The target is ribosomal protein S6 from Piroplasmida. The binding site spans a helix, the neighbouring strands and nearby loops, and the binder is a helical minibinder of 94 residues.

Target sequence: MVFYESYLLFSKHITNEDIAALVSHISKLATINHGILLRTQDLGLRYTSHRVQKPRLGLFWYGKYYYVALAANPKVVPGLHKLYNSNEHILRHMTQRMLYRTNLITSPYSHLYQDP

Starting binder: SELMEKYYEEAVKSEDFREIIEFILEENRENPIEALKNNILSMLKYNPDILSEKGIEEFKRKVEEAEESDDEEALIRLAGVLYMAIKSIYEALQ

Backbone model:
């Protein structure tokens, strides 16, 4: 069993109902792969890492960051990618293994959004 | 109750369930009762169609009783029953 985290960038137009449906699907994938969805967190509306002086559609420069932590068999990873790639509200996603020897598990905010 | 007994027996044998519980307890050494409660409530939240509304309320009542008595074993039992019920339903839907 491996512990994973996903960072998701949602369209600003995503609804709570859309998020709930996605979370339910993640929970199902984790469970059928012998694991569990551990937690989720709304990380808030953010601009992308690149500040663009000429804004286009807000979809490229602005969205909701979202955190997911789960435990499952490594076979879950292709299923998560397929789920994320098929969701029209997910602009970008990244899934990586959690590191037990780091503070990544204790505070998902500490390395992304705590430093002004 | 007979179904709960079955799921508890399956949970006790599950290495996957044991690994999950050990992770949760290791990450929350200072407050294991609250951690177990939050995990159970999260499973109910993330899998909303597993139990009826009445079943969810009864399950929450049992969780509150175990929390009030600091009964870690009772909370682990409830978590195991719920985990196995969720797994059984999702596997049947495959």
């Amino acid at each position: 069993m491996v512990f994973y985290e996903s960072y998701l960038l949602f369209s600003k137009h995503i609804t709570n109902e859309d998020i709930a449906a996605l979370v339910s699907h993640i929970s199902k994938l984790a469970t059928i792969n012998h694991g569990i969805l551990l937690r989720t967190q709304d990380l808030g509306l953010r601009y992308t890492s690149h500040r663009v002086q000429k804004p286009r559609l807000g979809l490229f420069w602005y969205g909701k960051y979202y955190y997911v932590a789960l435990a499952a068999n490594p076979k879950v990873v292709p299923g998560l990618h397929k789920l994320y790639n098929s969701n029209e509200h997910i602009l970008r996603h990244m899934t990586q293994r959690m590191l037990y020897r780091t503070n990544l598990i204790t505070s998902p905010y500490s390395h992304l959004y705590q430093d002004p | 109750s007979e179904l709960m007994e079955k799921y508890y027996e399956e949970a006790v044998k599950s290495e996957d369930f044991r690994e999950i519980i050990e992770f949760i307890l290791e990450e929350n050494r200072e407050n294991p009762i609250e951690a177990l409660k939050n995990n159970i409530l999260s499973m109910l939240k993330y899998n909303p169609d597993i139990l009826s509304e009445k079943g969810i309320e009864e399950f929450k009542r049992k969780v509150e009783e175990a929390e009030e008595s600091d009964d870690e074993e009772a909370l682990i039992r409830l978590a195991g029953v719920l985990y196995m019920a969720i797994k059984s339903i999702y596997e049947a839907l495959q």

At the start, the binder's helix 2 lies against the target's Met1, Phe3 and His34 to Ile36. Helix 3 meets the strand running from Ile36 to Thr40, and helix 5 rests on the target helix at Lys28 and Thr31. All structures and binding outcomes here are computed, and none comes from an experiment.

## Mutant 1: Phe23→Gln

On this prediction, Phe23→Gln would make binding much weaker. In helix 2, Phe23 sits against the target's Phe3, whereas the glutamine mutant has no reliable bound arrangement. A polar amide is probably a poor substitute for that aromatic contact.

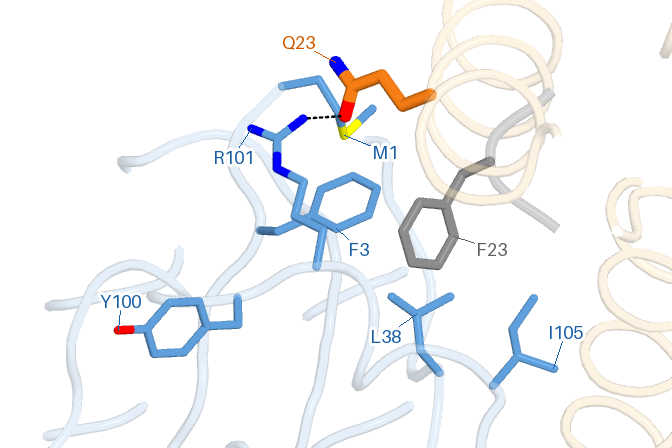
Phe23→Gln near target Phe3, Leu38 and Tyr100, with the old side chain gray, the new one orange and target residues blue. Only one of the repeated predictions is pictured each time, with dashes for its possible hydrogen bonds; the text counts only contacts that most of the models share.

## Mutant 2: Asp16→Leu

Asp16→Leu is expected to leave the binder holding the target far less tightly. Asp16, also in helix 2, touches the target's Met1 and His34, and with leucine the binder cannot be placed with confidence. This spot may prefer a short, polar or negatively charged side chain.

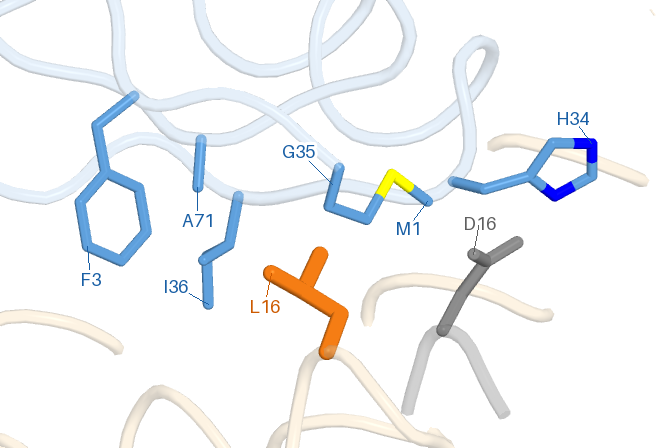
Asp16→Leu beside target Met1 and His34.

## Mutant 3: Lys87→Ala

Modeling suggests that the binder loses much of its affinity upon Lys87→Ala. The helix 5 lysine leans on the target's Thr31, and the alanine mutant yields no convincing complex. Lost reach or charge could be responsible, though that contact hardly explains so large an effect.

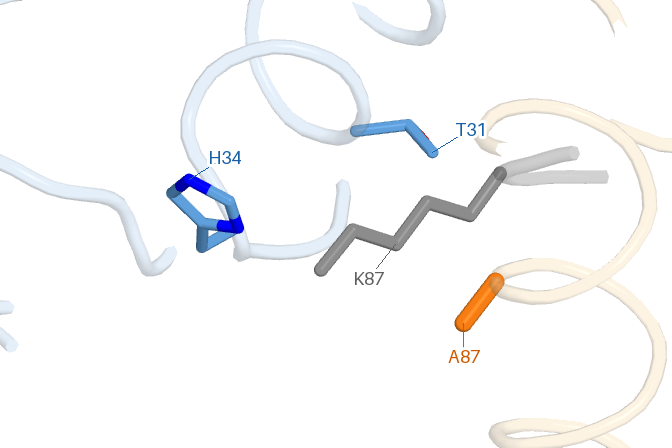
Lys87→Ala beside target Thr31 and His34.

## Mutant 4: Met43→Asn

Met43→Asn is predicted to strengthen binding. Both side chains reach from helix 3 to the target's Ile36, but asparagine adds a hydrogen bond to the backbone of Leu37. Amides pair well with exposed strand backbone, which plausibly explains the gain.

The binder also shifts, bringing its Glu19, Phe23 and Ile24 against the target's Phe3, Met98 and Leu38, respectively. It gives up Asp16's contact with target His34, Lys87's with Thr31, and Tyr46's hydrogen bond to Thr40. This mutant becomes the best design so far.

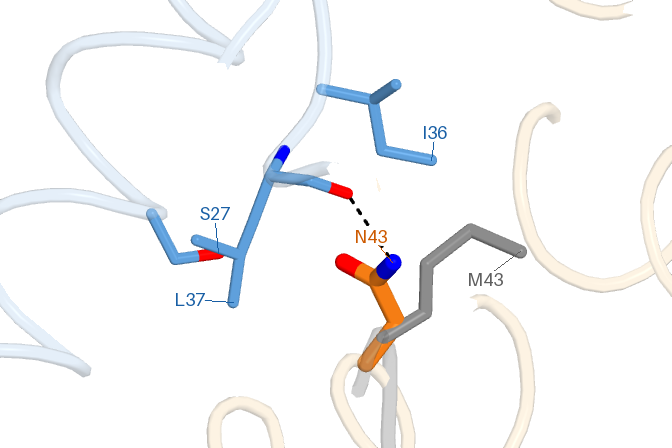
Met43→Asn near target Ser27, Ile36 and Leu37, with the old binder laid onto the new pose.

## Mutant 5: Glu73→Leu

With Glu73→Leu, the binder is expected to hold on about as tightly. Glu73 in helix 5 touches the target's Leu112, while leucine finds no lasting partner. That contact seems dispensable, and the replacement is not kept.

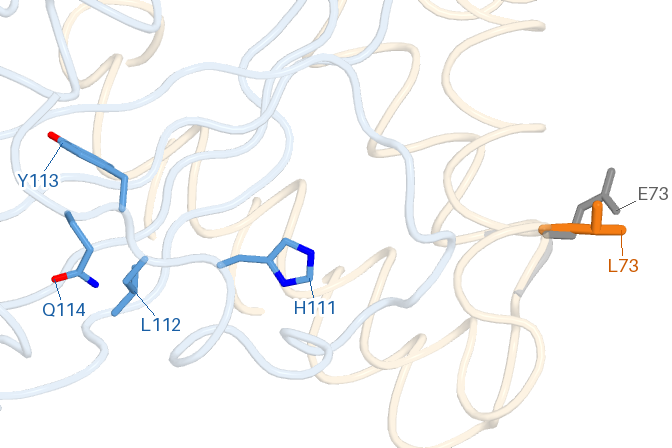
Glu73→Leu near target His111, Leu112 and Tyr113.

## Mutant 6: Glu26→Asp

Modeling suggests that affinity is retained upon Glu26→Asp. The helix 2 glutamate forms a salt bridge with the target's Arg101, while the shorter aspartate only grazes Arg101 and Thr102. A new salt bridge between binder Glu27 and target Arg39 may compensate. Glu26 stays.

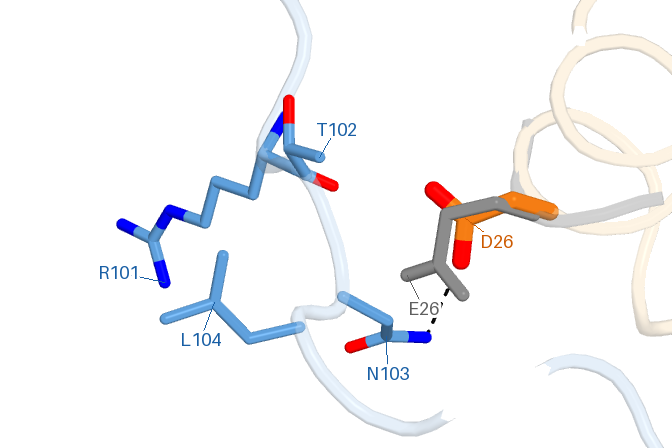
Glu26→Asp near target Arg101 and Thr102.

## Mutant 7: Glu27→Val

On this prediction, Glu27→Val would weaken binding. Glu27 in helix 2 brushes the target's Leu99 and Arg101; valine brushes Leu104 instead, and the binder moves. Such faint contacts explain little, though losing a negative charge near an arginine may matter.

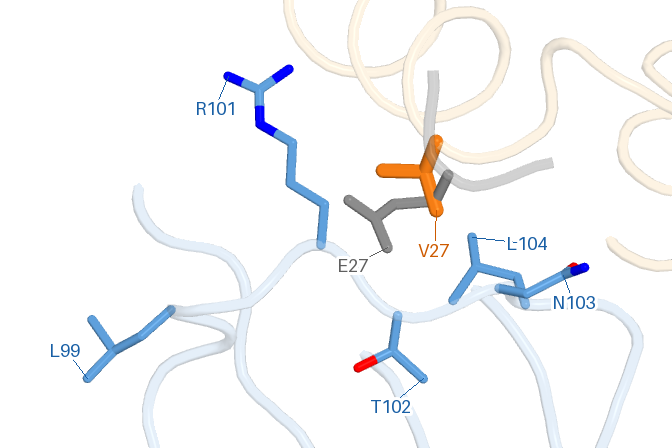
Glu27→Val near target Leu99, Arg101 and Leu104.

## Mutant 8: Asn43→Val

Asn43→Val is expected to leave the binder far more loosely attached. Asparagine contacts the target's Ile36 and bonds to the Leu37 backbone, whereas valine gives no dependable placement. Its side chain cannot make that hydrogen bond, but neither could the tolerated methionine, so shape likely matters too.

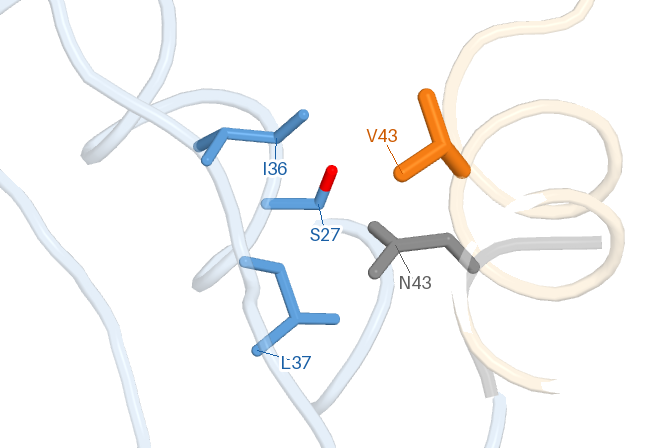
Asn43→Val beside target Ile36 and Leu37.

## Mutant 9: Ile86→Leu

Modeling suggests that the binder gains affinity upon Ile86→Leu. This helix 5 position switches from the target's Thr31 to Ile36, and binder Tyr83 gains a hydrogen bond to the backbone of target His34. Leucine branches farther from the backbone, which may suit both the helix and its new hydrophobic partner. Leu86 joins Asn43 in the best design so far.

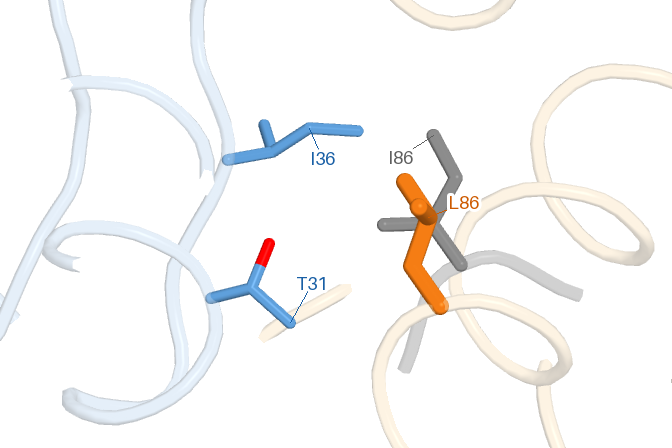
Ile86→Leu beside target Thr31 and Ile36.

## Mutant 10: Arg29→Leu

Arg29→Leu is predicted to make no real difference to binding. Neither side chain at this loop position keeps in touch with the target. A salt bridge appears between binder Glu27 and target Arg39 without evident benefit, and Arg29 stays.

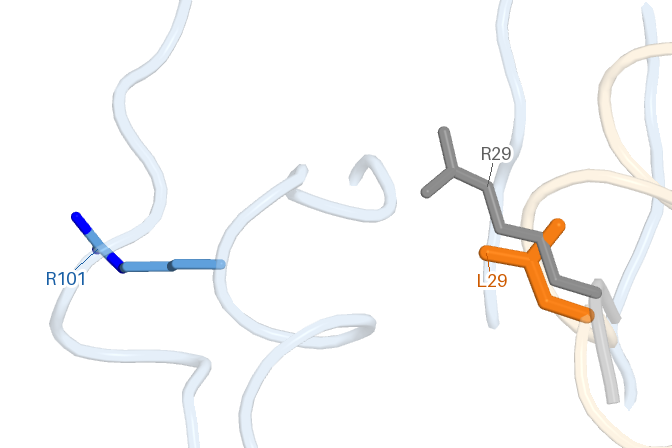
Arg29→Leu with target Arg101.

## Mutant 11: Glu26→Trp

Glu26→Trp is expected to leave binding just as tight. In the best design so far, Glu26 has no stable partner, and tryptophan only skims the target's Tyr100. The large ring apparently buries too little surface to help, so it is not carried forward.

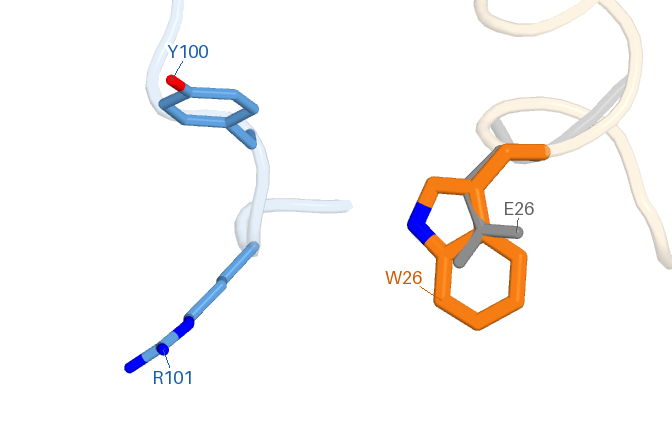
Glu26→Trp near target Tyr100 and Arg101.

## Mutant 12: Asn43→Ile

Modeling suggests a large loss of affinity upon Asn43→Ile. Without asparagine's hold on the target's Ile36 and Leu37, no trustworthy complex emerges. Like valine, isoleucine is nonpolar and branches at the beta carbon. Such bulk near the backbone may fit badly where flexible methionine could adapt.

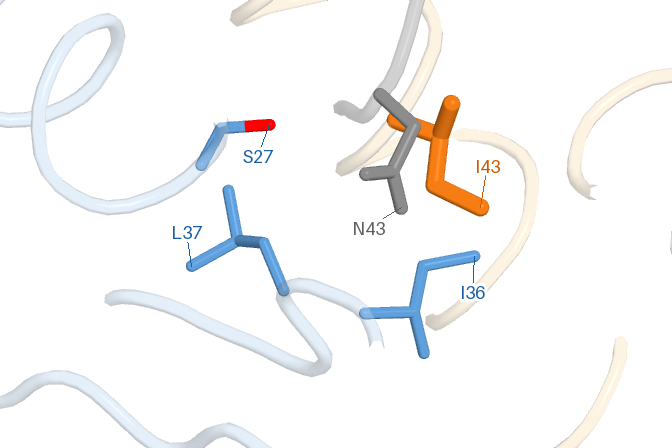
Asn43→Ile beside target Ile36 and Leu37.

## Mutant 13: Phe23→Ile

On this prediction, Phe23→Ile would make binding much weaker. Phenylalanine now spans the target's Phe3, Leu38 and Met98, while isoleucine reaches only Phe3. Binder Tyr83 also loses its hydrogen bond to target His34. Together with the glutamine result, this suggests that the patch needs the ring's size and shape as well as its hydrophobicity.

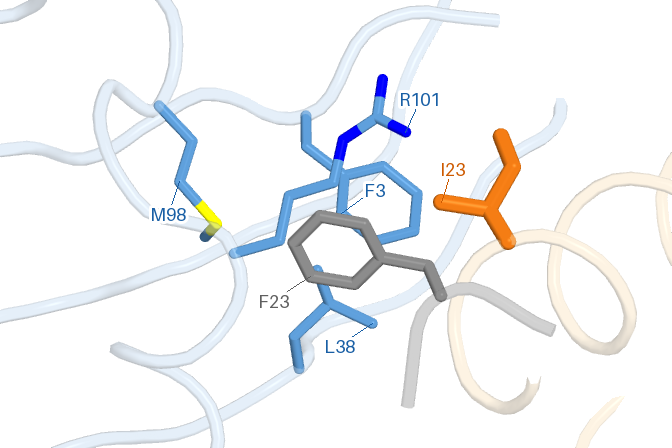
Phe23→Ile beside target Phe3, Leu38 and Met98.

## Mutant 14: Asn39→Val

Asn39→Val is expected to leave the binder gripping the target more tightly. Asn39 in helix 3 hydrogen-bonds to the backbone of target Leu37 and Leu38. Valine trades those bonds for packing against Leu38, and binder Tyr46 loses contact with target Leu37. Burying an amide costs it its bonds to water, so nonpolar packing may be the better bargain here. Val39 is carried forward.

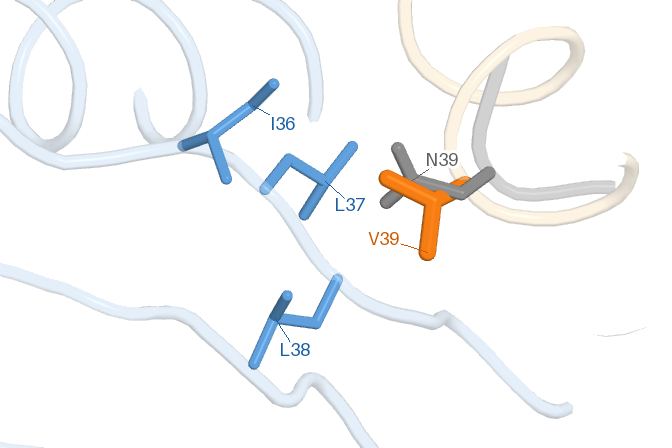
Asn39→Val beside target Leu37 and Leu38.

## Mutant 15: Lys62→Arg

Modeling suggests that the binder keeps its affinity upon Lys62→Arg. Neither residue engages the target steadily from helix 4, and the charge is unchanged. Lys62 stays.

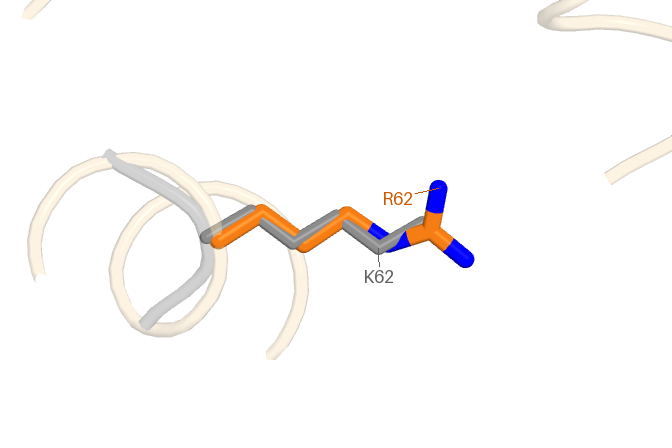
Lys62→Arg, with no target residue close enough to be drawn.

## Mutant 16: Tyr90→His

Tyr90→His is predicted to leave binding about the same. Both rings lie against the target's Lys28 and Thr31 from helix 5. Histidine adds a hydrogen bond to Thr31 as the binder shifts, perhaps only offsetting its smaller surface. Tyr90 stays.

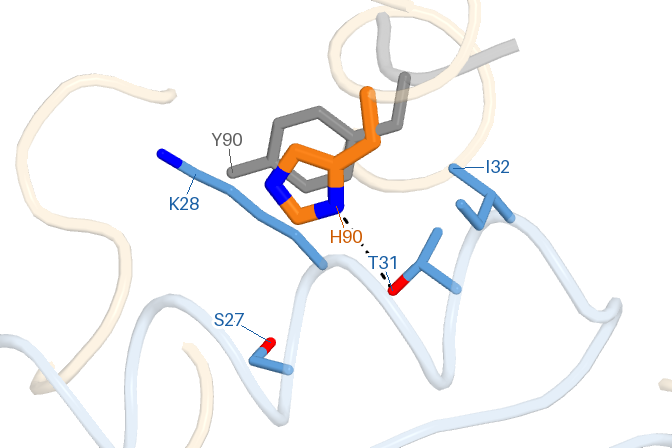
Tyr90→His beside target Lys28 and Thr31.

## The best design and what the target wants

The best design overall carries Met43→Asn, Ile86→Leu and Asn39→Val. It is predicted to bind far better than the start, with a confidently modeled interface.

Final binder: SELMEKYYEEAVKSEDFREIIEFILEENRENPIEALKNVILSNLKYNPDILSEKGIEEFKRKVEEAEESDDEEALIRLAGVLYMALKSIYEALQ

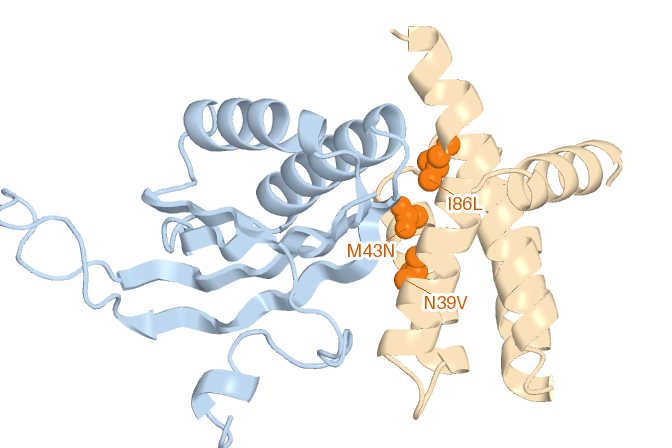
The whole final complex, with the target pale blue, the binder pale orange and side chains that differ from the start as orange spheres.

The predictions favor hydrophobic cover over the target's strands. Binder position 23 does best with phenylalanine, which ends up against target Phe3, Leu38, Met98 and Tyr100. Valine is favored at binder position 39, facing Leu38, and leucine at 86, near Ile36. Binder Ile20 and Tyr83 also cover target Ile36, though neither is varied here.

They also favor well-placed polar groups: Asn43 to bond with the target's Leu37 backbone, Asp16 beside its Met1, Glu27 against its Arg101 and Thr102, and Lys87, which finally hydrogen-bonds to its His34. Either tyrosine or histidine serves at binder position 90, and the replacements tried at 26, 29, 62 and 73 matter little.

On these predictions, avoid removing the ring at binder position 23, putting beta-branched nonpolar residues at 43, or swapping the charged residues at 16, 27 and 87 for nonpolar ones. Judge each backbone hydrogen bond in its own setting, since the same asparagine-to-valine replacement is favored at 39 and strongly disfavored one helical turn away at 43.